# Fitting a minibinder to a SocA-like Panacea domain protein

The surface this binder covers is mostly helical, with oily and aromatic side chains interspersed with polar and charged ones. It belongs to a bacterial antitoxin SocA-like protein containing a Panacea domain. All structures here are computed, and every statement about binding is a prediction drawn from a modeled interface, not a measurement.

Target sequence: MIFTWETYSDRLSAEPKNNLGLGVCYNRCEDLSMNIRKITTILCYLSEQLGGITKLQAAKLLYFIDKQHLIKYGRFVTNDIYLKYQYGPVPTKVLDIINSYDDVLFDEEKKYFLDHLAIDDGSKRGMRNKKLPDLDELSISEQETIDEVIAVYGKMSVSALVDISHEEKAWKNAEDYDMLNIEDIADELPADKKKELLSRLQQDKEINQFLRLLCA

Starting minibinder sequence: SNNRAIEELAKEALAMILERFMRFAEKKDAAERKGDEKSIEKIEKLNAKFQALMPLAAQIMELQAKHNQGADAEEILDALQAIRAAIEAVE

The 91-residue starting binder has no reliable pose on the target and serves as the first lead. Each design applies one or two replacements to the current lead and is compared with it.

## Design 1: A25E

Predicted affinity falls with A25E. The replacement puts an acid on the binder's first helix, but neither version docks convincingly, so contacts cannot explain the drop. Ala25 stays.

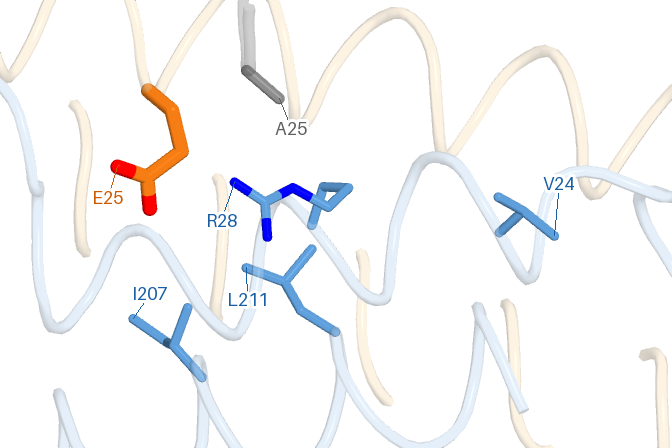
A25E near target Val24, Arg28, Ile207 and Leu211, with the old side chain gray, the new one orange and target residues blue. Dashes in these pictures mark polar contacts in a single prediction; a bond that most other predictions lack is treated as absent in the text.

## Design 2: Q51L

Q51L, in the binder's second helix, is favored by the calculation. A credible pose emerges, with Leu51 resting against target Gln203 and Ile207. Trading a polar amide for a hydrocarbon plausibly gives that isoleucine a better partner. This becomes the current lead.

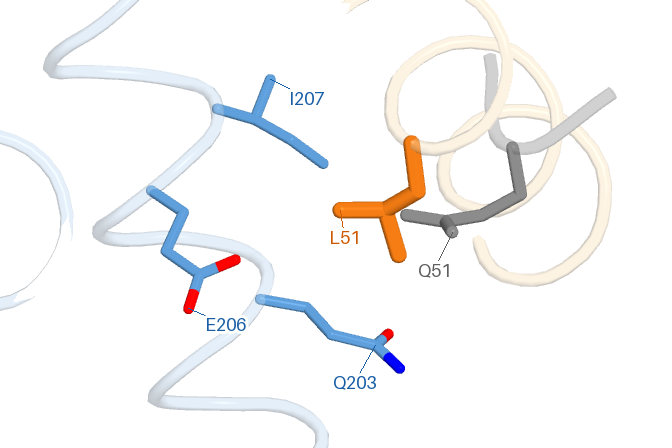
Q51L with target Gln203, Glu206 and Ile207.

## Design 3: L18F

With L18F, predicted binding is stronger. On the first helix, Leu18 lies against target Leu22, while the larger phenylalanine reaches Leu214. Binder Phe50 also gains target Leu211, although binder Ala57 loses Phe210. Better hydrophobic packing overall may account for the gain, and Phe18 is carried forward.

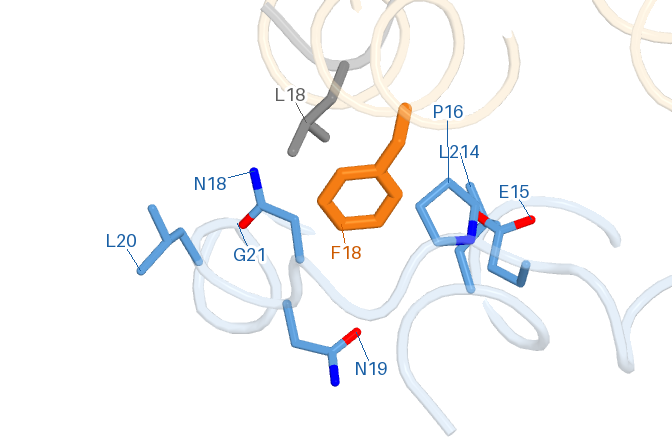
L18F with target Asn19, Leu20 and Leu214.

## Design 4: G35L and F50L

Together, G35L and F50L leave predicted affinity about level. In the binder's loop, Gly35 forms a backbone-to-backbone hydrogen bond with target Ser141. Leu35 still bonds to that serine and adds packing against it and Arg75.

The smaller Leu50 keeps target Ile207 but gives up Leu211, which binder Met22 picks up. The pose moves, and binder Lys34 loses its backbone bond to target Ile140. Gains and losses may cancel, and the current lead stands.

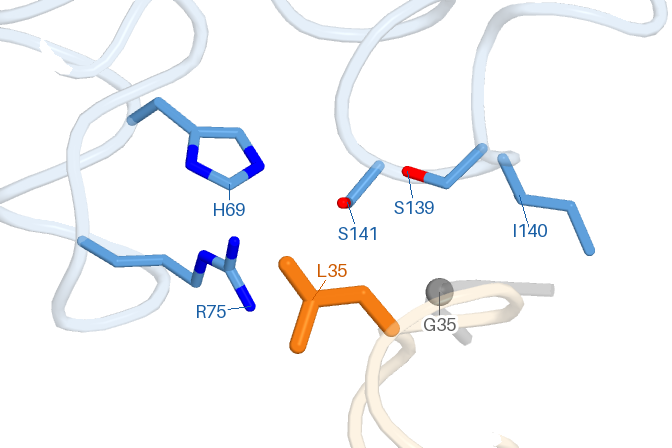
G35L with target Arg75, Ile140 and Ser141.

## Design 5: K28E and N47R

Predicted binding is far weaker with K28E and N47R, and no dependable pose remains. In the current lead, binder Lys28 forms a salt bridge with target Asp204, while binder Asn47 hydrogen-bonds to the same aspartate and touches Ile207. Glu28 could repel that acid, and Arg47 may be too long for the space. Either could be responsible, and neither is kept.

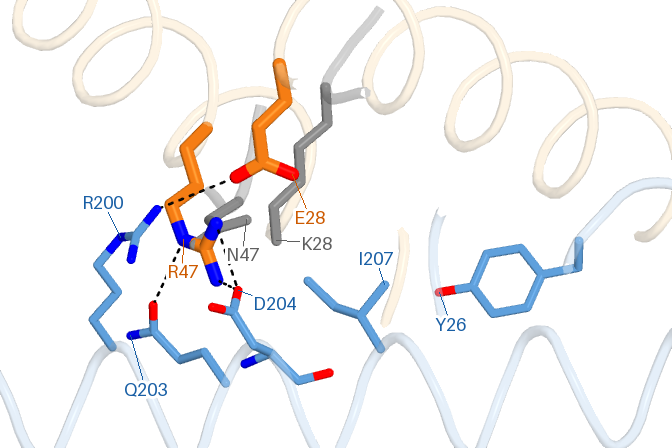
K28E and N47R with target Arg200, Asp204 and Ile207.

## Design 6: F18Y and M54D

The calculation strongly disfavors F18Y with M54D, and the binder no longer settles into a reliable position. Phe18 had contacted target Leu214, and Met54, on the second helix, had covered Glu206, Ile207 and Phe210. Aspartate seems a poor match for an oily patch beside another acid, though the tyrosine's added hydroxyl may contribute. Both are dropped.

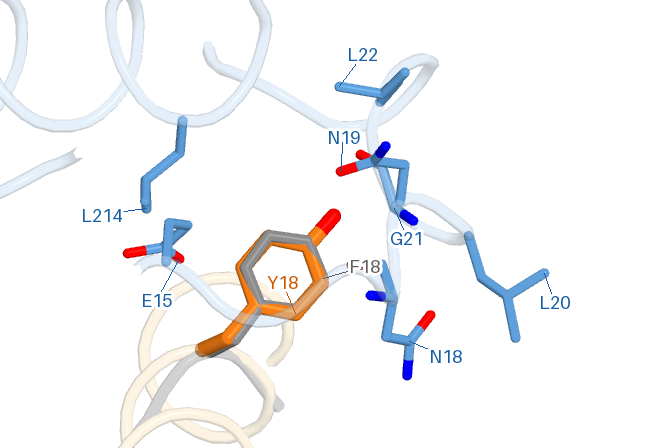
F18Y laid onto the earlier pose, with target Leu20, Leu22 and Leu214.

## Design 7: L14F

L14F makes little difference to predicted affinity. Leu14, on the first helix, has no consistent partner, whereas phenylalanine meets target Tyr8. However, the binder repositions and its Phe50 loses target Leu211, apparently trading one contact for another. Leu14 remains.

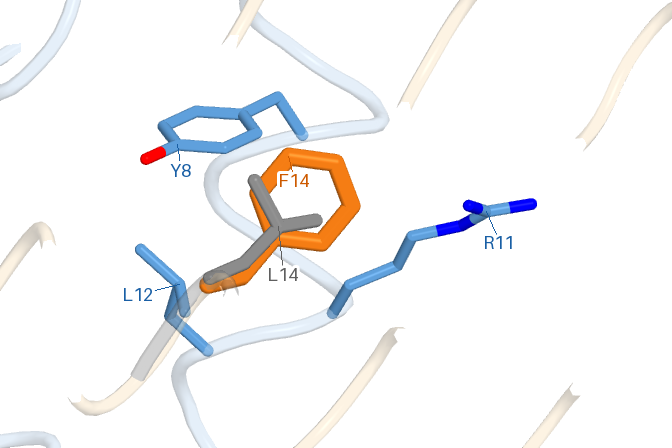
L14F with target Tyr8, Arg11 and Leu12, the old binder laid onto the new pose.

## Design 8: Q64N

Q64N is expected to reduce affinity. The pose changes, but neither side chain makes lasting contact with the target, so the interface offers no direct explanation. Asparagine's poorer fit to helices might matter here in the second helix. Gln64 is retained.

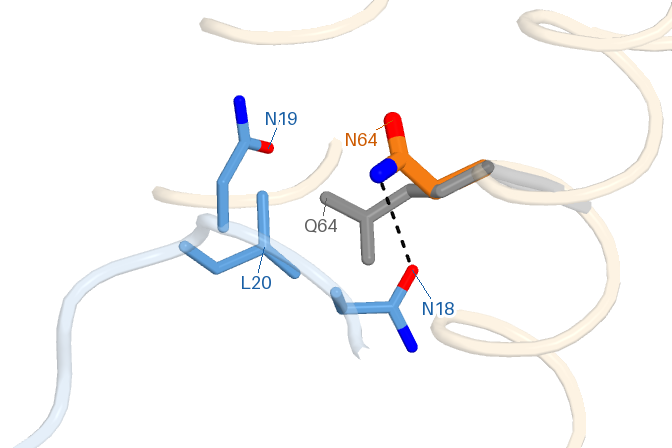
Q64N with target Asn18, Asn19 and Leu20, the old binder laid onto the new pose.

## Design 9: K34R and G35S

Predicted affinity is lower with K34R and G35S. Where the first helix turns into the loop, Lys34 and Gly35 pair their backbones with those of target Ile140 and Ser141. Arg34 loses steady contact, while Ser35 touches target Tyr73 and hydrogen-bonds to Ser141 without the original backbone pairing. That pairing may be worth more than its substitutes, and the current lead is unchanged.

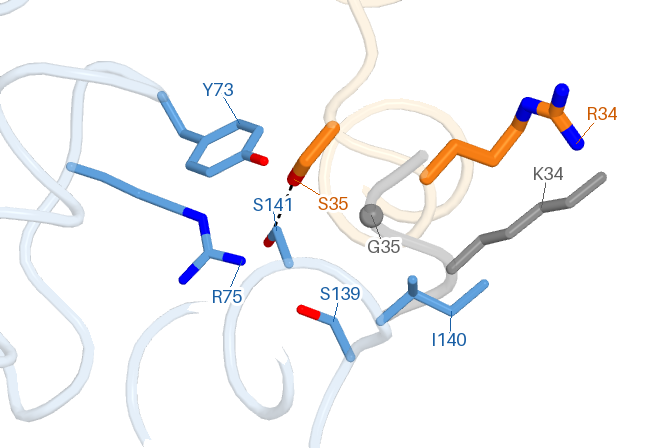
K34R and G35S with target Tyr73, Ile140 and Ser141.

## Design 10: I40Y and A57V

Predicted affinity rises with I40Y and A57V, both in the second helix. Ile40 simply leans on target Tyr73. Tyrosine keeps that contact, extends to Ser141 and hydrogen-bonds with Arg75 and Ser141, so a ring with a polar tip seems suited to this mixed surface.

Meanwhile, Ala57 only grazes target Tyr8, but valine fits against both Tyr8 and Phe210. Either replacement could drive the gain, and both enter the current lead.

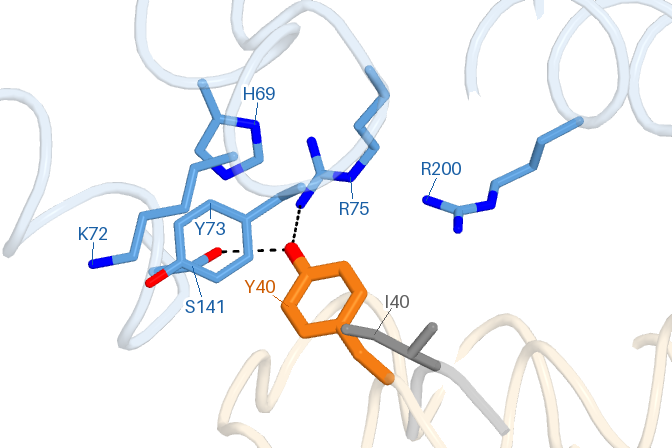
I40Y with target Tyr73, Arg75 and Ser141.

## Design 11: A65L

Predicted binding is essentially unchanged by A65L. Ala65, on the second helix, has no regular target contact, and leucine just brushes Arg11. Binder Met61 gains a backbone hydrogen bond to that arginine, but these additions seem too peripheral to matter. Ala65 stays.

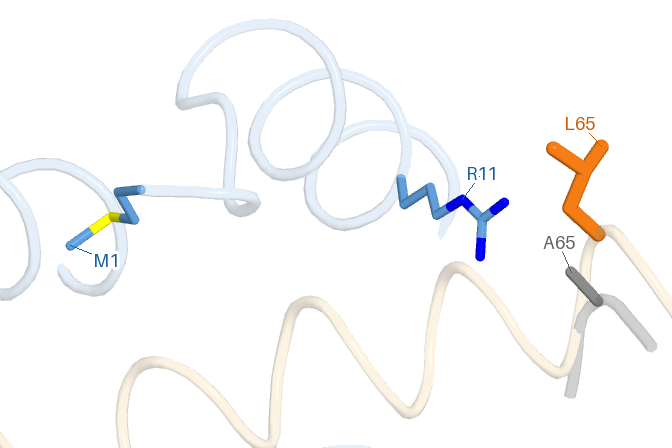
A65L with target Met1 and Arg11.

## Design 12: R33F and E44M

R33F with E44M is disfavored by the calculation. Either side chain at binder position 33 merely skims the target around Ser139. On the second helix, Met44 substitutes plain packing for Glu44's salt bridge with target Arg200.

As the pose adjusts, binder Glu32 loses its salt bridge to target Arg28, and binder Tyr40 loses its hydrogen bonds. New backbone bonds to target Arg75 and Ser141 apparently cannot compensate. The pair is discarded.

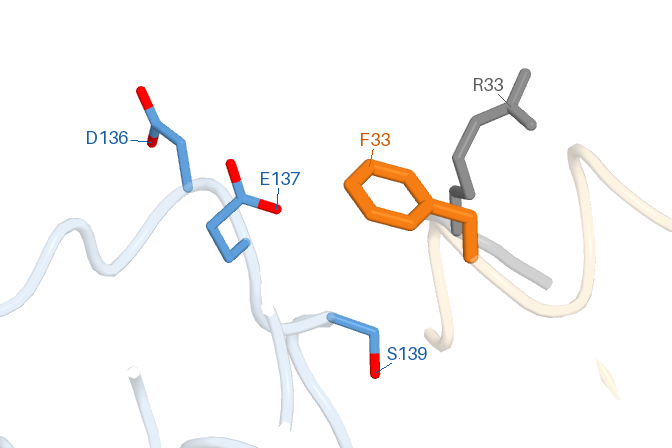
R33F with target Asp136, Glu137 and Ser139.

## Design 13: G35V

Predicted affinity falls sharply with G35V alone. Valine presses against target Ile140 and Ser141, but the binder shifts, losing the backbone bonds at positions 34 and 35 and the hydrogen bonds from Tyr40. Since leucine was tolerated in design 4, albeit alongside F50L, size alone is an unlikely cause. Valine's branching next to the backbone may strain this turn. Gly35 is kept.

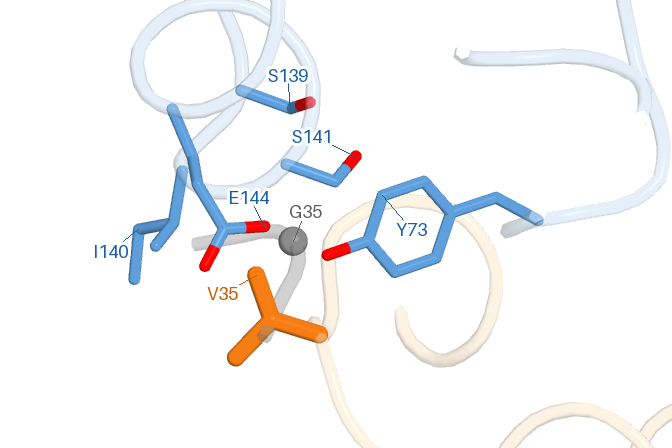
G35V with target Tyr73, Ile140 and Ser141.

## Design 14: F21Y and E32W

F21Y and E32W give much weaker predicted binding, with no trustworthy pose. Both alter the first helix, where Phe21 sits against target Phe210 and Leu214 and Glu32 forms a salt bridge with Arg28. Burying a hydroxyl could be costly, as could exchanging that acid for a bulky neutral ring. Their effects cannot be separated, and neither is adopted.

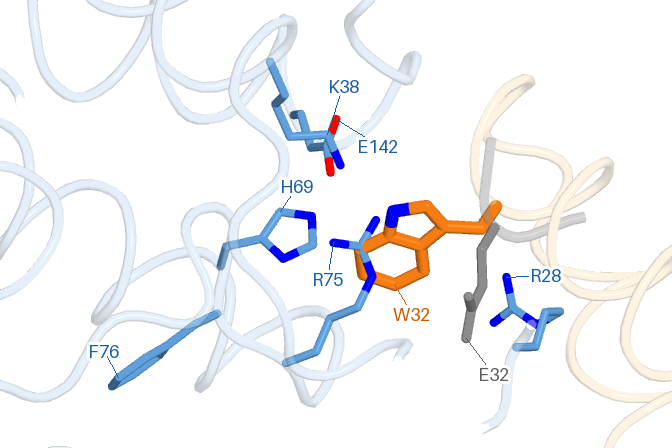
E32W laid onto the earlier pose, with target Arg28, His69 and Arg75.

## Design 15: E26A and Y40T

Combining E26A and Y40T lowers predicted affinity. Binder Glu26 has only a glancing contact with target Tyr26, which alanine loses. Thr40 scarcely reaches target Tyr73 and Arg200 and lacks the tyrosine's hydrogen bonds, making it the likelier cause. The pose also moves, with binder Phe21 gaining target Leu211 and binder Met54 losing Glu206. The current lead holds.

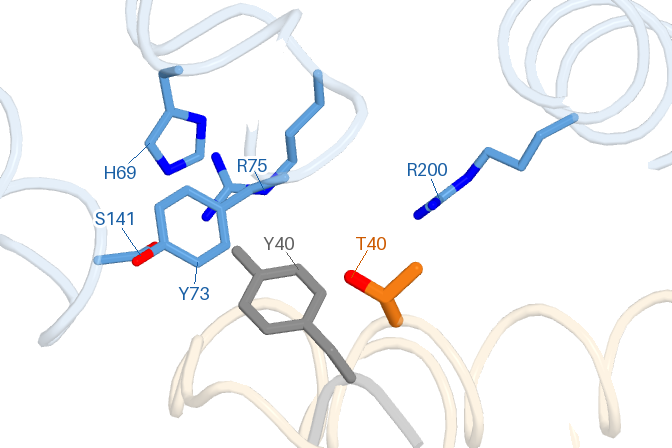
Y40T with target Tyr73, Arg75, Ser141 and Arg200.

## Design 16: F18Q and K34L

F18Q with K34L is expected to enhance affinity. Phe18 contacts target Leu22 and Leu214, whereas Gln18 lies against Phe3. Leu34 preserves lysine's backbone bond to target Ile140 and adds hydrophobic packing on that residue.

Binder Phe21 also gains target Leu211, and binder Met61 gains Trp5. The benefit may come from either replacement, but position 18 evidently need not be aromatic. Both join the current lead.

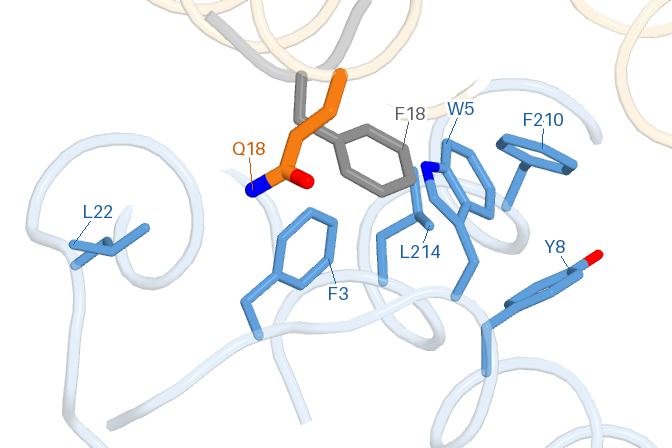
F18Q with target Phe3, Leu22 and Leu214.

## Design 17: M22L and L34I

Predicted binding weakens with M22L and L34I. On the first helix, Met22 lightly touches target Val24, while Leu22 meets Cys25. Ile34 keeps the backbone bond to target Ile140 but loses leucine's packing, perhaps because it branches differently. That loss may outweigh new contacts from binder Gln18 to target Leu214 and binder Ala25 to Leu211. Neither replacement is retained.

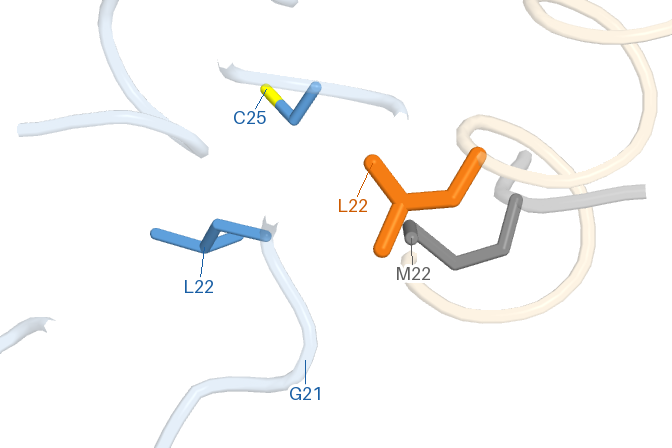
M22L with target Gly21, Leu22 and Cys25.

## What this target wants from a binder

The best overall is design 16, which differs from the start by L18Q, K34L, I40Y, Q51L and A57V. Its modeled interface is confident, and its predicted affinity is far higher.

Final sequence: SNNRAIEELAKEALAMIQERFMRFAEKKDAAERLGDEKSYEKIEKLNAKFLALMPLVAQIMELQAKHNQGADAEEILDALQAIRAAIEAVE

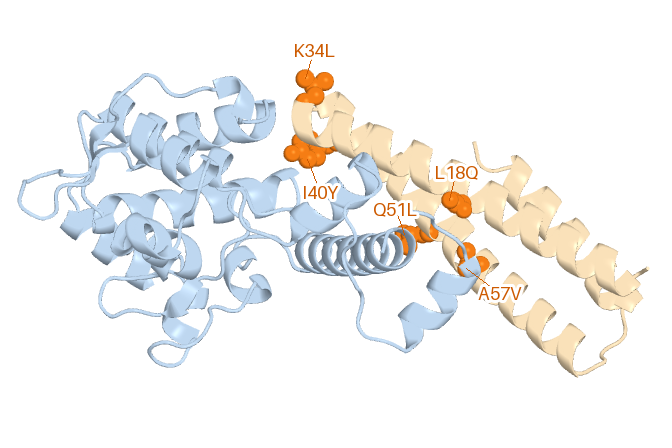
The final complex, with the target pale blue, the binder pale orange and side chains that differ from the start as orange spheres.

The predictions favor a hydrophobic center. Binder Phe21, Phe50, Leu51 and Met54 cover target Ile207, Phe210, Leu211 and Leu214. Binder Leu14, Val57 and Met61 extend that coverage to target Trp5 and Tyr8, with binder Gln18 against Phe3.

Around it, they favor matched polar partners: binder Lys28 and Asn47 for target Asp204, binder Asp29 and Glu32 for Arg28, and binder Glu44 for Arg200. At the turn, binder Leu34 and Gly35 pair backbones with target Ile140 and Ser141, while binder Tyr40 supplies a ring for Tyr73 and hydrogen bonds to Arg75 and Ser141.

The clearest thing to avoid is valine at binder position 35. Paired replacements also caution against removing salt bridges, shrinking Tyr40 or putting charge or hydroxyls into the oily center. Extra bulk at binder positions 14 and 65 brings no clear predicted gain.